# Minibinder designs against a Hahella anti-sigma factor antagonist

The target was an anti-sigma factor antagonist from an unclassified Hahella.

Target sequence: MNITEYSCNDYLVIALDGTFDANAVQHCREQLEESALNHVGGVAFDLSDVSFMDSSGIGALVFIYKQLHANRRQMALVGLQGQPQRLATLLRIDRTILSFDTMKSFIALQQPVQEQRA

Starting binder sequence: NEEEEEEEDKRIFNGLIALFRMLVKDEPFIDPAKSALRLLVEIAKESPEKFRKIAREFLEEVAEENEEMAEEAKEAIEELEEN

This is the structural model for those sequences.
């Protein structure tokens, strides 16, 4: 599994490419956690290139979500499709963590300055 | 081969168990935790006997140690034992 990180507005985008399973988590969890937790703003996981995901991958995302949420930081899942999408829906993770079909829809909805008028 | 399939099954079961324990600790994830228990049962029903036993023992632990999930865990045990 390959990891690419870049900034988008106030969000750190962590893009995963390949298989996000127990083996991948074992090798990359520390990197993902350090990247997400050391960033100041929100974090978006771009999962559009993830072809397979299991409960260990879900668990890694949930763990990071819990740490970010404890510090009032947002996390989003972007581009879930295929088997990873089916797993996330089955486990109702996509109802608990903000989920977007594409990076475009994520970026469009993450401009709350236009929504924040009070 | 059989050894590779058994290792994959171990990862699936261990992963779901660990996921449940992480989910059940936080209010936003109580419903996902229930879904994880149901998924564990669905997989165990189609798994070799040793994994069905592992699932049953874990569900019994949940039923005894987690009052909020006890009813869900007991229902999961009953469903697992139907087959």
């Amino acid at each position: 599994m390959n990891i690419t990180e870049y900034s988008c507005n106030d969000y750190l985008v962590i893009a995963l490419d390949g298989t996000f399973d127990a083996n991948a988590v074992q090798h990359c969890r520390e990197q993902l956690e350090e990247s997400a937790l050391n960033h100041v703003g929100g974090v978006a996981f771009d999962l559009s290139d993830v072809s397979f995901m299991d409960s260990s991958g879900i668990g890694a995302l949930v763990f990071i979500y819990k740490q970010l949420h404890a510090n009032r930081r947002q996390m989003a899942l972007v581009g879930l499709q295929g088997q990873p999408q089916r797993l996330a829906t089955l486990l109702r993770i996509d109802r608990t963590i903000l989920s977007f079909d594409t990076m475009k829809s994520f970026i469009a909805l993450q401009q709350p300055v236009q929504e924040q008028r009070a | 081969n059989e050894e590779e399939e058994e290792e994959e099954d171990k990862r699936i079961f261990n992963g779901l168990i660990a996921l449940f324990r992480m989910l059940v600790k936080d209010e936003p994830f109580i419903d996902p935790a229930k879904s994880a228990l149901r998924l564990l049962v669905e997989i165990a029903k189609e798994s070799p006997e040793k994994f069905r036993k592992i699932a049953r023992e874990f569900l019994e632990e949940v039923a005894e140690e987690n009052e909020e999930m006890a009813e869900e865990a007991k229902e999961a045990i009953e469903e697992l034992e139907e087959n």

All structures and binding outcomes described here were predicted by computation, and none was measured in an assay.

## The second helix and the turn of the first

The first design carried Leu39→Met in the binder's second helix, where the leucine had packed against target Leu91. Predicted binding was essentially unchanged, and the starting design remained the reference. Methionine reached target Leu87 as well as Leu91, suggesting that either hydrophobic side chain suited this patch.

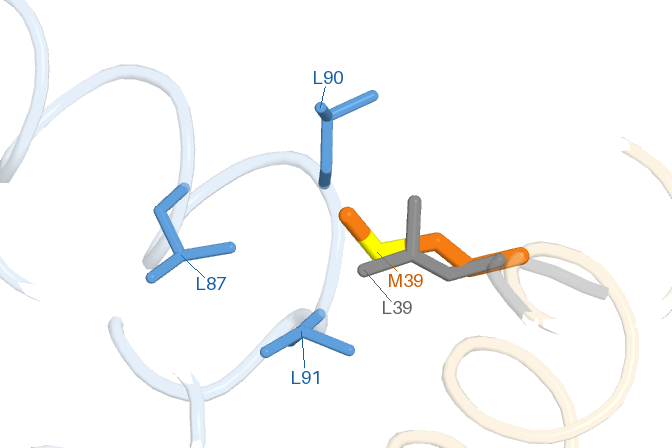
Leu39→Met beside target Leu87, Leu90 and Leu91, with the old side chain gray, the new one orange and target residues blue. Throughout, dashed lines are the polar contacts of just the one model drawn; the text follows the consensus of the predictions, so the two can differ.

Pro32→Arg/Leu39→Met repeated that edit and replaced a proline resting on target Arg92 and Ile93. This design was predicted to bind far worse, with no reliable placement on the target. Since Met39 alone had been tolerated, arginine was the likely cause, perhaps through its bulk or repulsion from target Arg92.

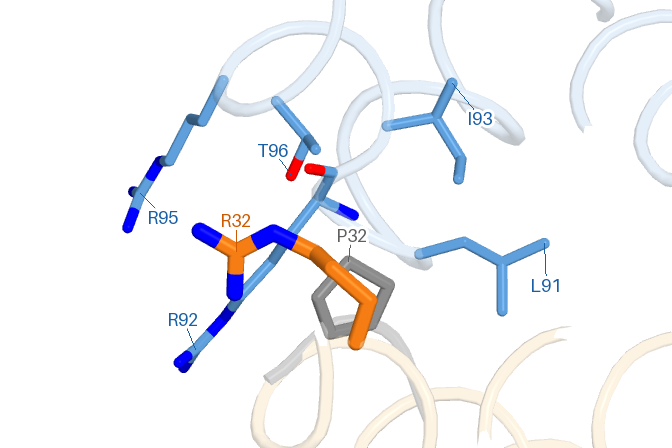
Pro32→Arg, overlaid on the earlier design's pose, near target Leu91, Arg92, Ile93, Arg95 and Thr96.

Lys25→Glu reversed the charge of a first-helix residue that had no consistent target contact. Predicted binding was stronger, and this design became the reference. The glutamate formed a salt bridge with target Lys66, so the gain probably came from placing a negative charge opposite a positive one.

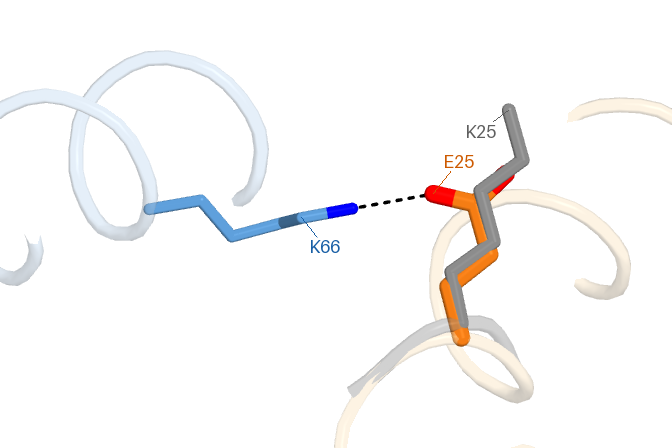
Lys25→Glu with target Lys66.

## The first helix

Leu23→Val/Glu25→Ala altered both the leucine lying against target Val62 and the glutamate paired with target Lys66. Predicted binding was much weaker, and the complex could not be modelled with confidence. Alanine could not form the salt bridge, and the shorter valine may have fallen short of Val62, but the two effects were not separated.

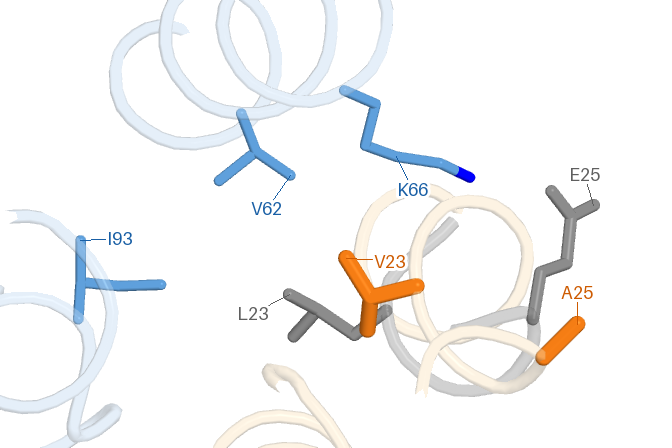
Leu23→Val/Glu25→Ala with target Val62, Lys66 and Ile93.

Leu16→Ser replaced a residue that only grazed target Ser55. The design was predicted to bind much worse and had no dependable pose. So light a contact did not explain the loss; the leucine may instead have supported the binder's own fold.

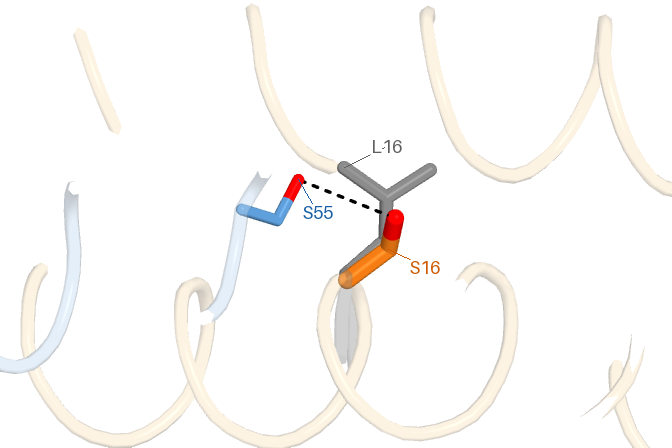
Leu16→Ser with target Ser55.

Gly15→Ala/Leu16→Ile changed neighboring residues, both in marginal contact with target Ser55. Predicted binding fell sharply, and no convincing pose emerged. An added methyl group at binder position 15 may have crowded the target, or the β-branched isoleucine may have disturbed helix packing.

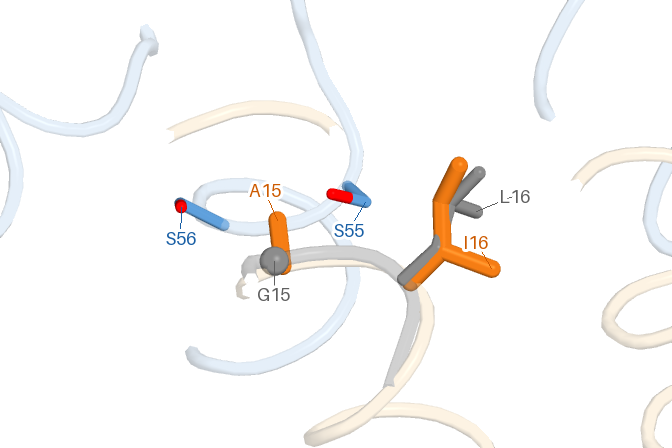
Gly15→Ala/Leu16→Ile, overlaid on the earlier design's pose, beside target Ser55 and Ser56.

## The connecting loop and second helix

Pro28→Ile lay in the loop between the binder's first two helices, where the proline had just brushed target Thr96. This design was predicted to bind better and became the reference. Isoleucine packed against target Tyr65, plausibly helping by covering part of the aromatic ring.

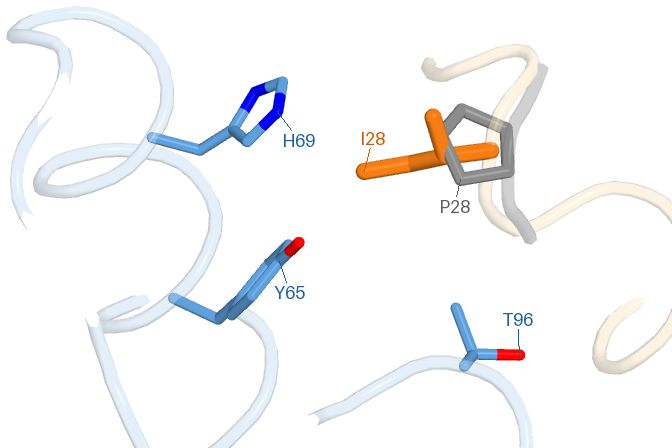
Pro28→Ile with target Tyr65, His69 and Thr96.

Leu39→Ala shortened a side chain that, in the current reference, leaned on target Leu90. Predicted binding was weaker. Alanine made no lasting contact with the target. Together with the tolerance of methionine, this suggested that the position needed a hydrophobic side chain long enough to reach the target's leucines.

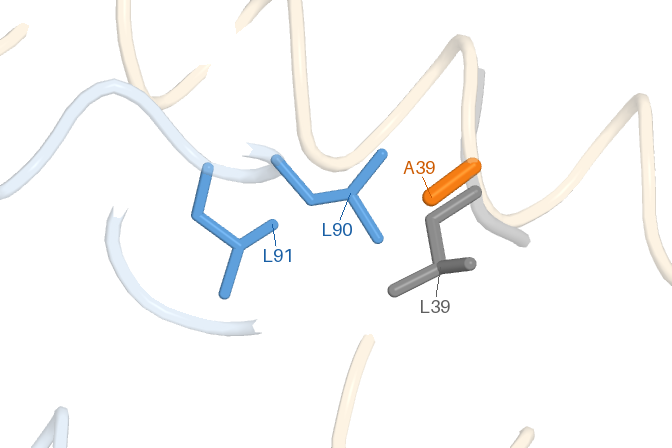
Leu39→Ala with target Leu90 and Leu91.

Pro32→Asn/Ala76→Val replaced the proline against target Arg92 and Ile93, along with a fourth-helix alanine that had no regular target contact. Predicted binding was stronger, and both edits were carried forward. Binder Asn32 hydrogen-bonded to target Thr96 and to the backbone of Leu91 and Arg92, while still packing on Ile93. Val76 stayed off the interface. Binder Arg38 no longer sat near the like charge of target Arg92, and binder Leu39 lost its contact with target Leu90. The new hydrogen bonds were a plausible source of the gain, although neither edit was tested alone.

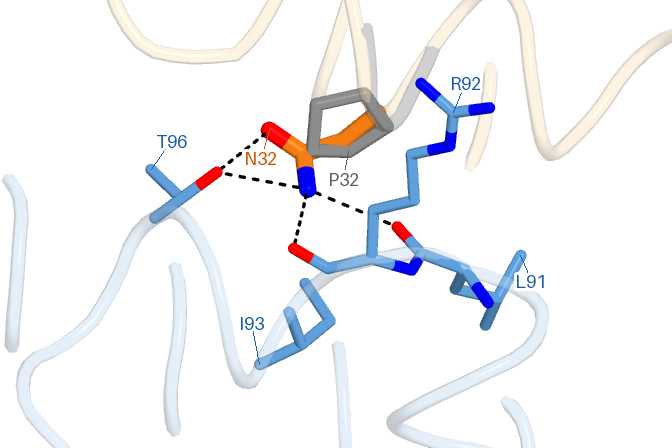
Pro32→Asn with target Leu91, Arg92, Ile93 and Thr96.

Met22→Phe/Asn32→Ser exchanged that asparagine and a first-helix methionine lying on target Gly59 and Val62. The design was predicted to bind worse. Phenylalanine touched Gly59 but not Val62, and made a backbone hydrogen bond to target Lys66. Serine kept the bonds to the target backbone but lost Ile93 and Thr96, which binder Phe29 and Ile28, respectively, now contacted. Those replacements apparently did not compensate, and either edit could have been responsible.

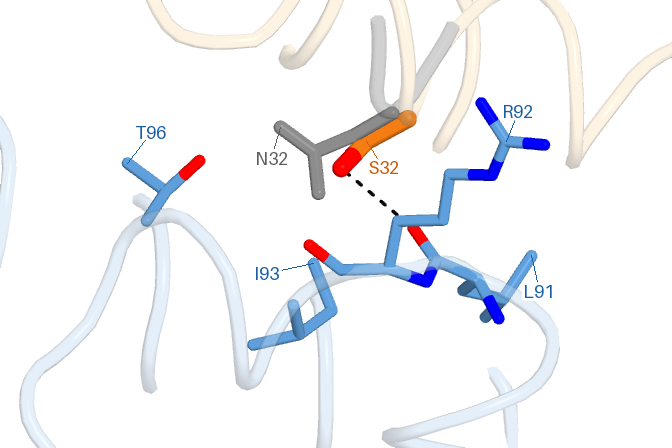
Asn32→Ser with target Leu91, Arg92, Ile93 and Thr96.

Ile17→Phe/Ser35→Ala combined a first-helix position lacking steady target contact with a second-helix serine that touched target Leu91. Predicted binding was stronger, making this design the reference. Ala35 packed on both Leu91 and Arg92 of the target, Phe17 remained off the interface, and binder Ile28 lost contact with target Tyr65. Alanine favors helices and may have suited the nonpolar surface better than serine, though an indirect contribution from Phe17 was also possible.

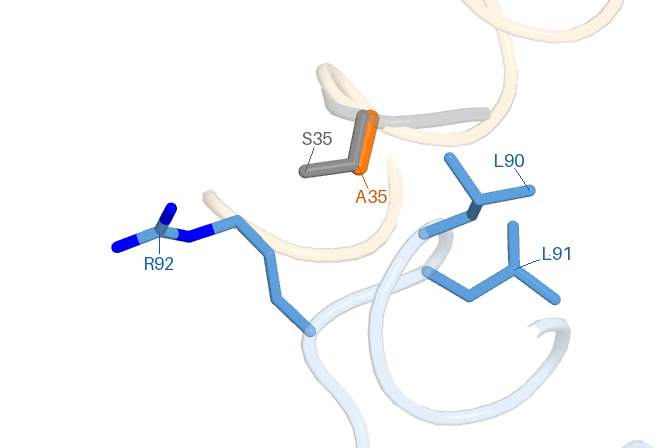
Ser35→Ala with target Leu90, Leu91 and Arg92.

Asn32→Ser/Met69→Phe changed the asparagine bonded to target Thr96 and the Leu91–Arg92 backbone, plus a fourth-helix methionine with no steady contact. Predicted binding was weaker. Serine again held the backbone but missed Thr96, and Phe69 did not engage the target. Binder Leu16 gained target Ser55 and binder Ile28 gained target Tyr65 and Thr96, while binder Leu19 lost target Leu91. Both designs containing Ser32 had fared worse, suggesting that asparagine's longer reach mattered, although each carried another edit.

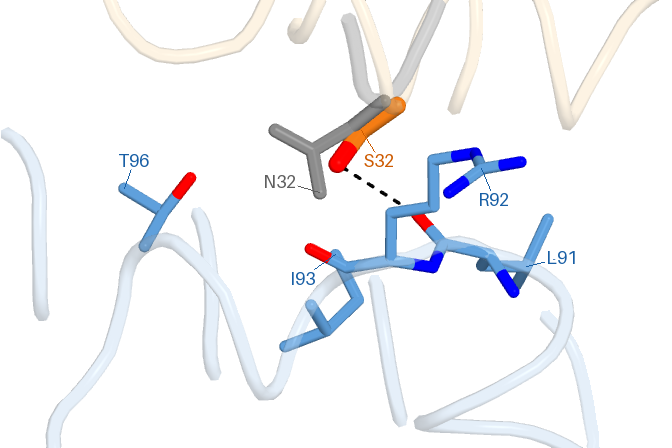
Asn32→Ser in the Phe69 design, with target Leu91, Arg92, Ile93 and Thr96.

## Contacts along the target's Ser55–Lys66 helix

Leu19→Met/Ala35→Leu involved a leucine set against target Ser55, Ile58 and Leu91, and the alanine on target Leu91 and Arg92. This design was predicted to bind worse. Both new residues kept the same partners, but binder Gly15 lost its hydrogen bond to target Ser55, and binder Met22 lost target Gly59 while gaining packing on Lys66. The binder's loop picked up target Tyr65 and Ile93. Altered bulk around Leu91 may have shifted the first helix unfavorably.

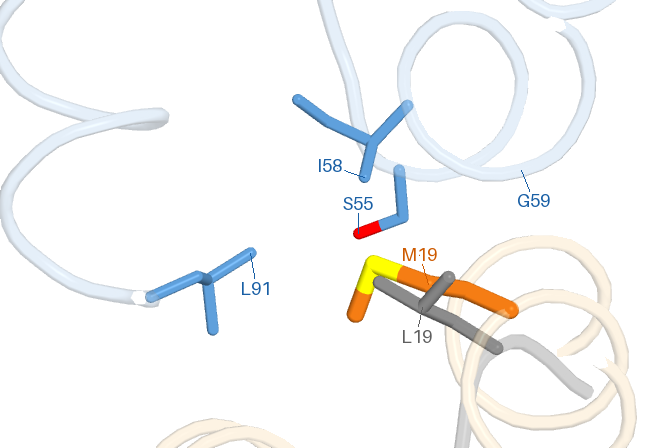
Leu19→Met with target Ser55, Ile58, Gly59 and Leu91.

Met22→Phe was next made alone, replacing a residue that covered target Gly59, Val62 and Phe63 and made a backbone hydrogen bond to Lys66. Predicted binding was about the same, and the reference stood. Phenylalanine packed on all of these residues without the hydrogen bond. The surface appeared to accept either large hydrophobic side chain, which pointed further to Ser32 in the earlier pairing.

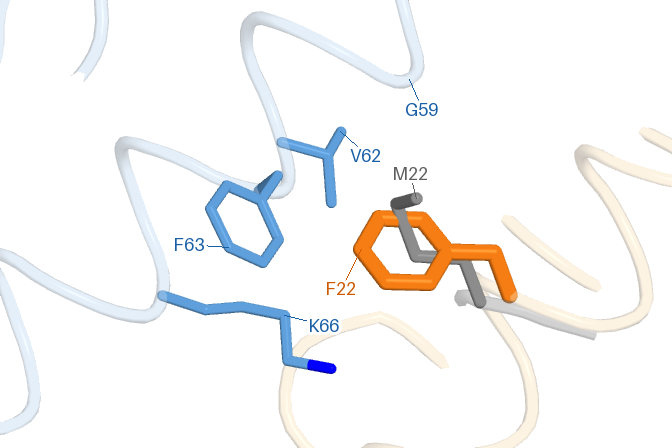
Met22→Phe with target Gly59, Val62, Phe63 and Lys66.

Gly15→Trp/Met22→Asp replaced the same methionine and the glycine that made a backbone hydrogen bond to target Ser55. The design was predicted to bind far worse. Tryptophan lay against target Asp54 and Ser55 without that bond, while aspartate retained only the backbone bond to target Lys66. Crowding at binder position 15 and the loss of hydrophobic packing at 22 could each have contributed.

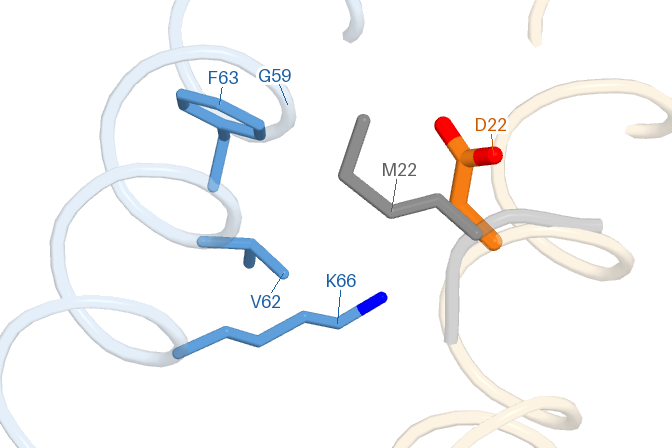
Met22→Asp with target Gly59, Val62, Phe63 and Lys66.

Met22→Phe/Ile54→Ala revisited the methionine over target Gly59, Val62 and Phe63 and trimmed a third-helix isoleucine with no consistent target contact. Predicted binding was comparable to that of the reference, which was kept. Phenylalanine preserved this packing and Ala54 stayed away from the target, although the backbone bonds to target Ser55 and Lys66 disappeared. Hydrophobic coverage seemed to matter more than those bonds.

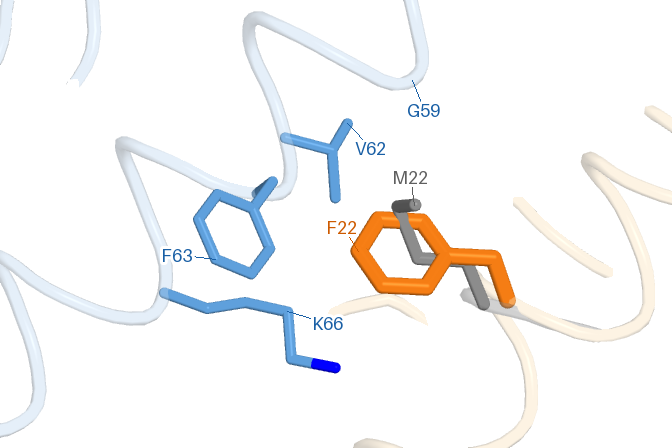
Met22→Phe in the Ala54 design, with target Gly59, Val62, Phe63 and Lys66.

Leu23→Ala/Asp26→Ala truncated the leucine on target Val62 and a loop aspartate lying against target Lys66. Predicted binding was far weaker, with no trustworthy pose. As with Leu23→Val/Glu25→Ala, the design had lost both hydrophobic bulk at Val62 and an acidic group near Lys66, so the cause could not be assigned to one edit.

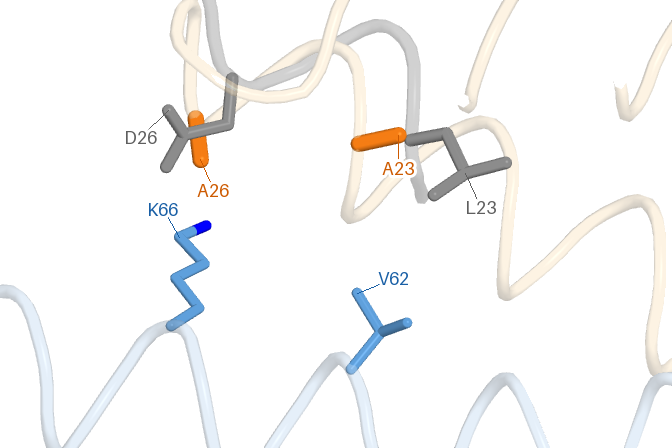
Leu23→Ala/Asp26→Ala with target Val62 and Lys66.

## The overall interface

The best design carried Ile17→Phe/Lys25→Glu/Pro28→Ile/Pro32→Asn/Ser35→Ala/Ala76→Val. It was predicted to bind far better than the starting design, and its interface was modelled with confidence.

Final binder sequence: NEEEEEEEDKRIFNGLFALFRMLVEDEIFIDNAKAALRLLVEIAKESPEKFRKIAREFLEEVAEENEEMAEEAKEVIEELEEN

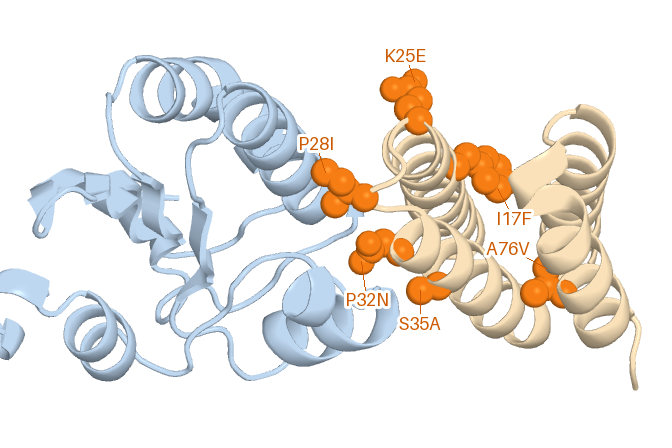
The final complex, with the target pale blue, the binder pale orange and side chains differing from the start shown as orange spheres.

The predictions favored a hydrophobic center: binder Leu19 on target Ile58 and Leu91, Met22 or Phe22 over Gly59, Val62 and Phe63, and Leu23 on Val62. Binder Phe29, never varied, lay against target Val62, Tyr65, Lys66 and Thr96. Isoleucine was preferred to proline at binder position 28, ending up against target His69, and position 39 called for leucine or methionine near target Leu91.

Around this center, the predictions favored acidic binder residues beside target Lys66, most clearly Glu25. They also favored, though only in combined edits, Asn32 for hydrogen bonds to target Thr96 and the Leu91–Arg92 backbone, and a small Ala35 against target Leu91.

Serine at binder position 16 and alanine at 39 were each disfavored alone. Paired edits further argued against enlarging Gly15, charging position 22, placing arginine or serine at 32, adding bulk at 35, and shortening Leu23 while removing a nearby acidic residue.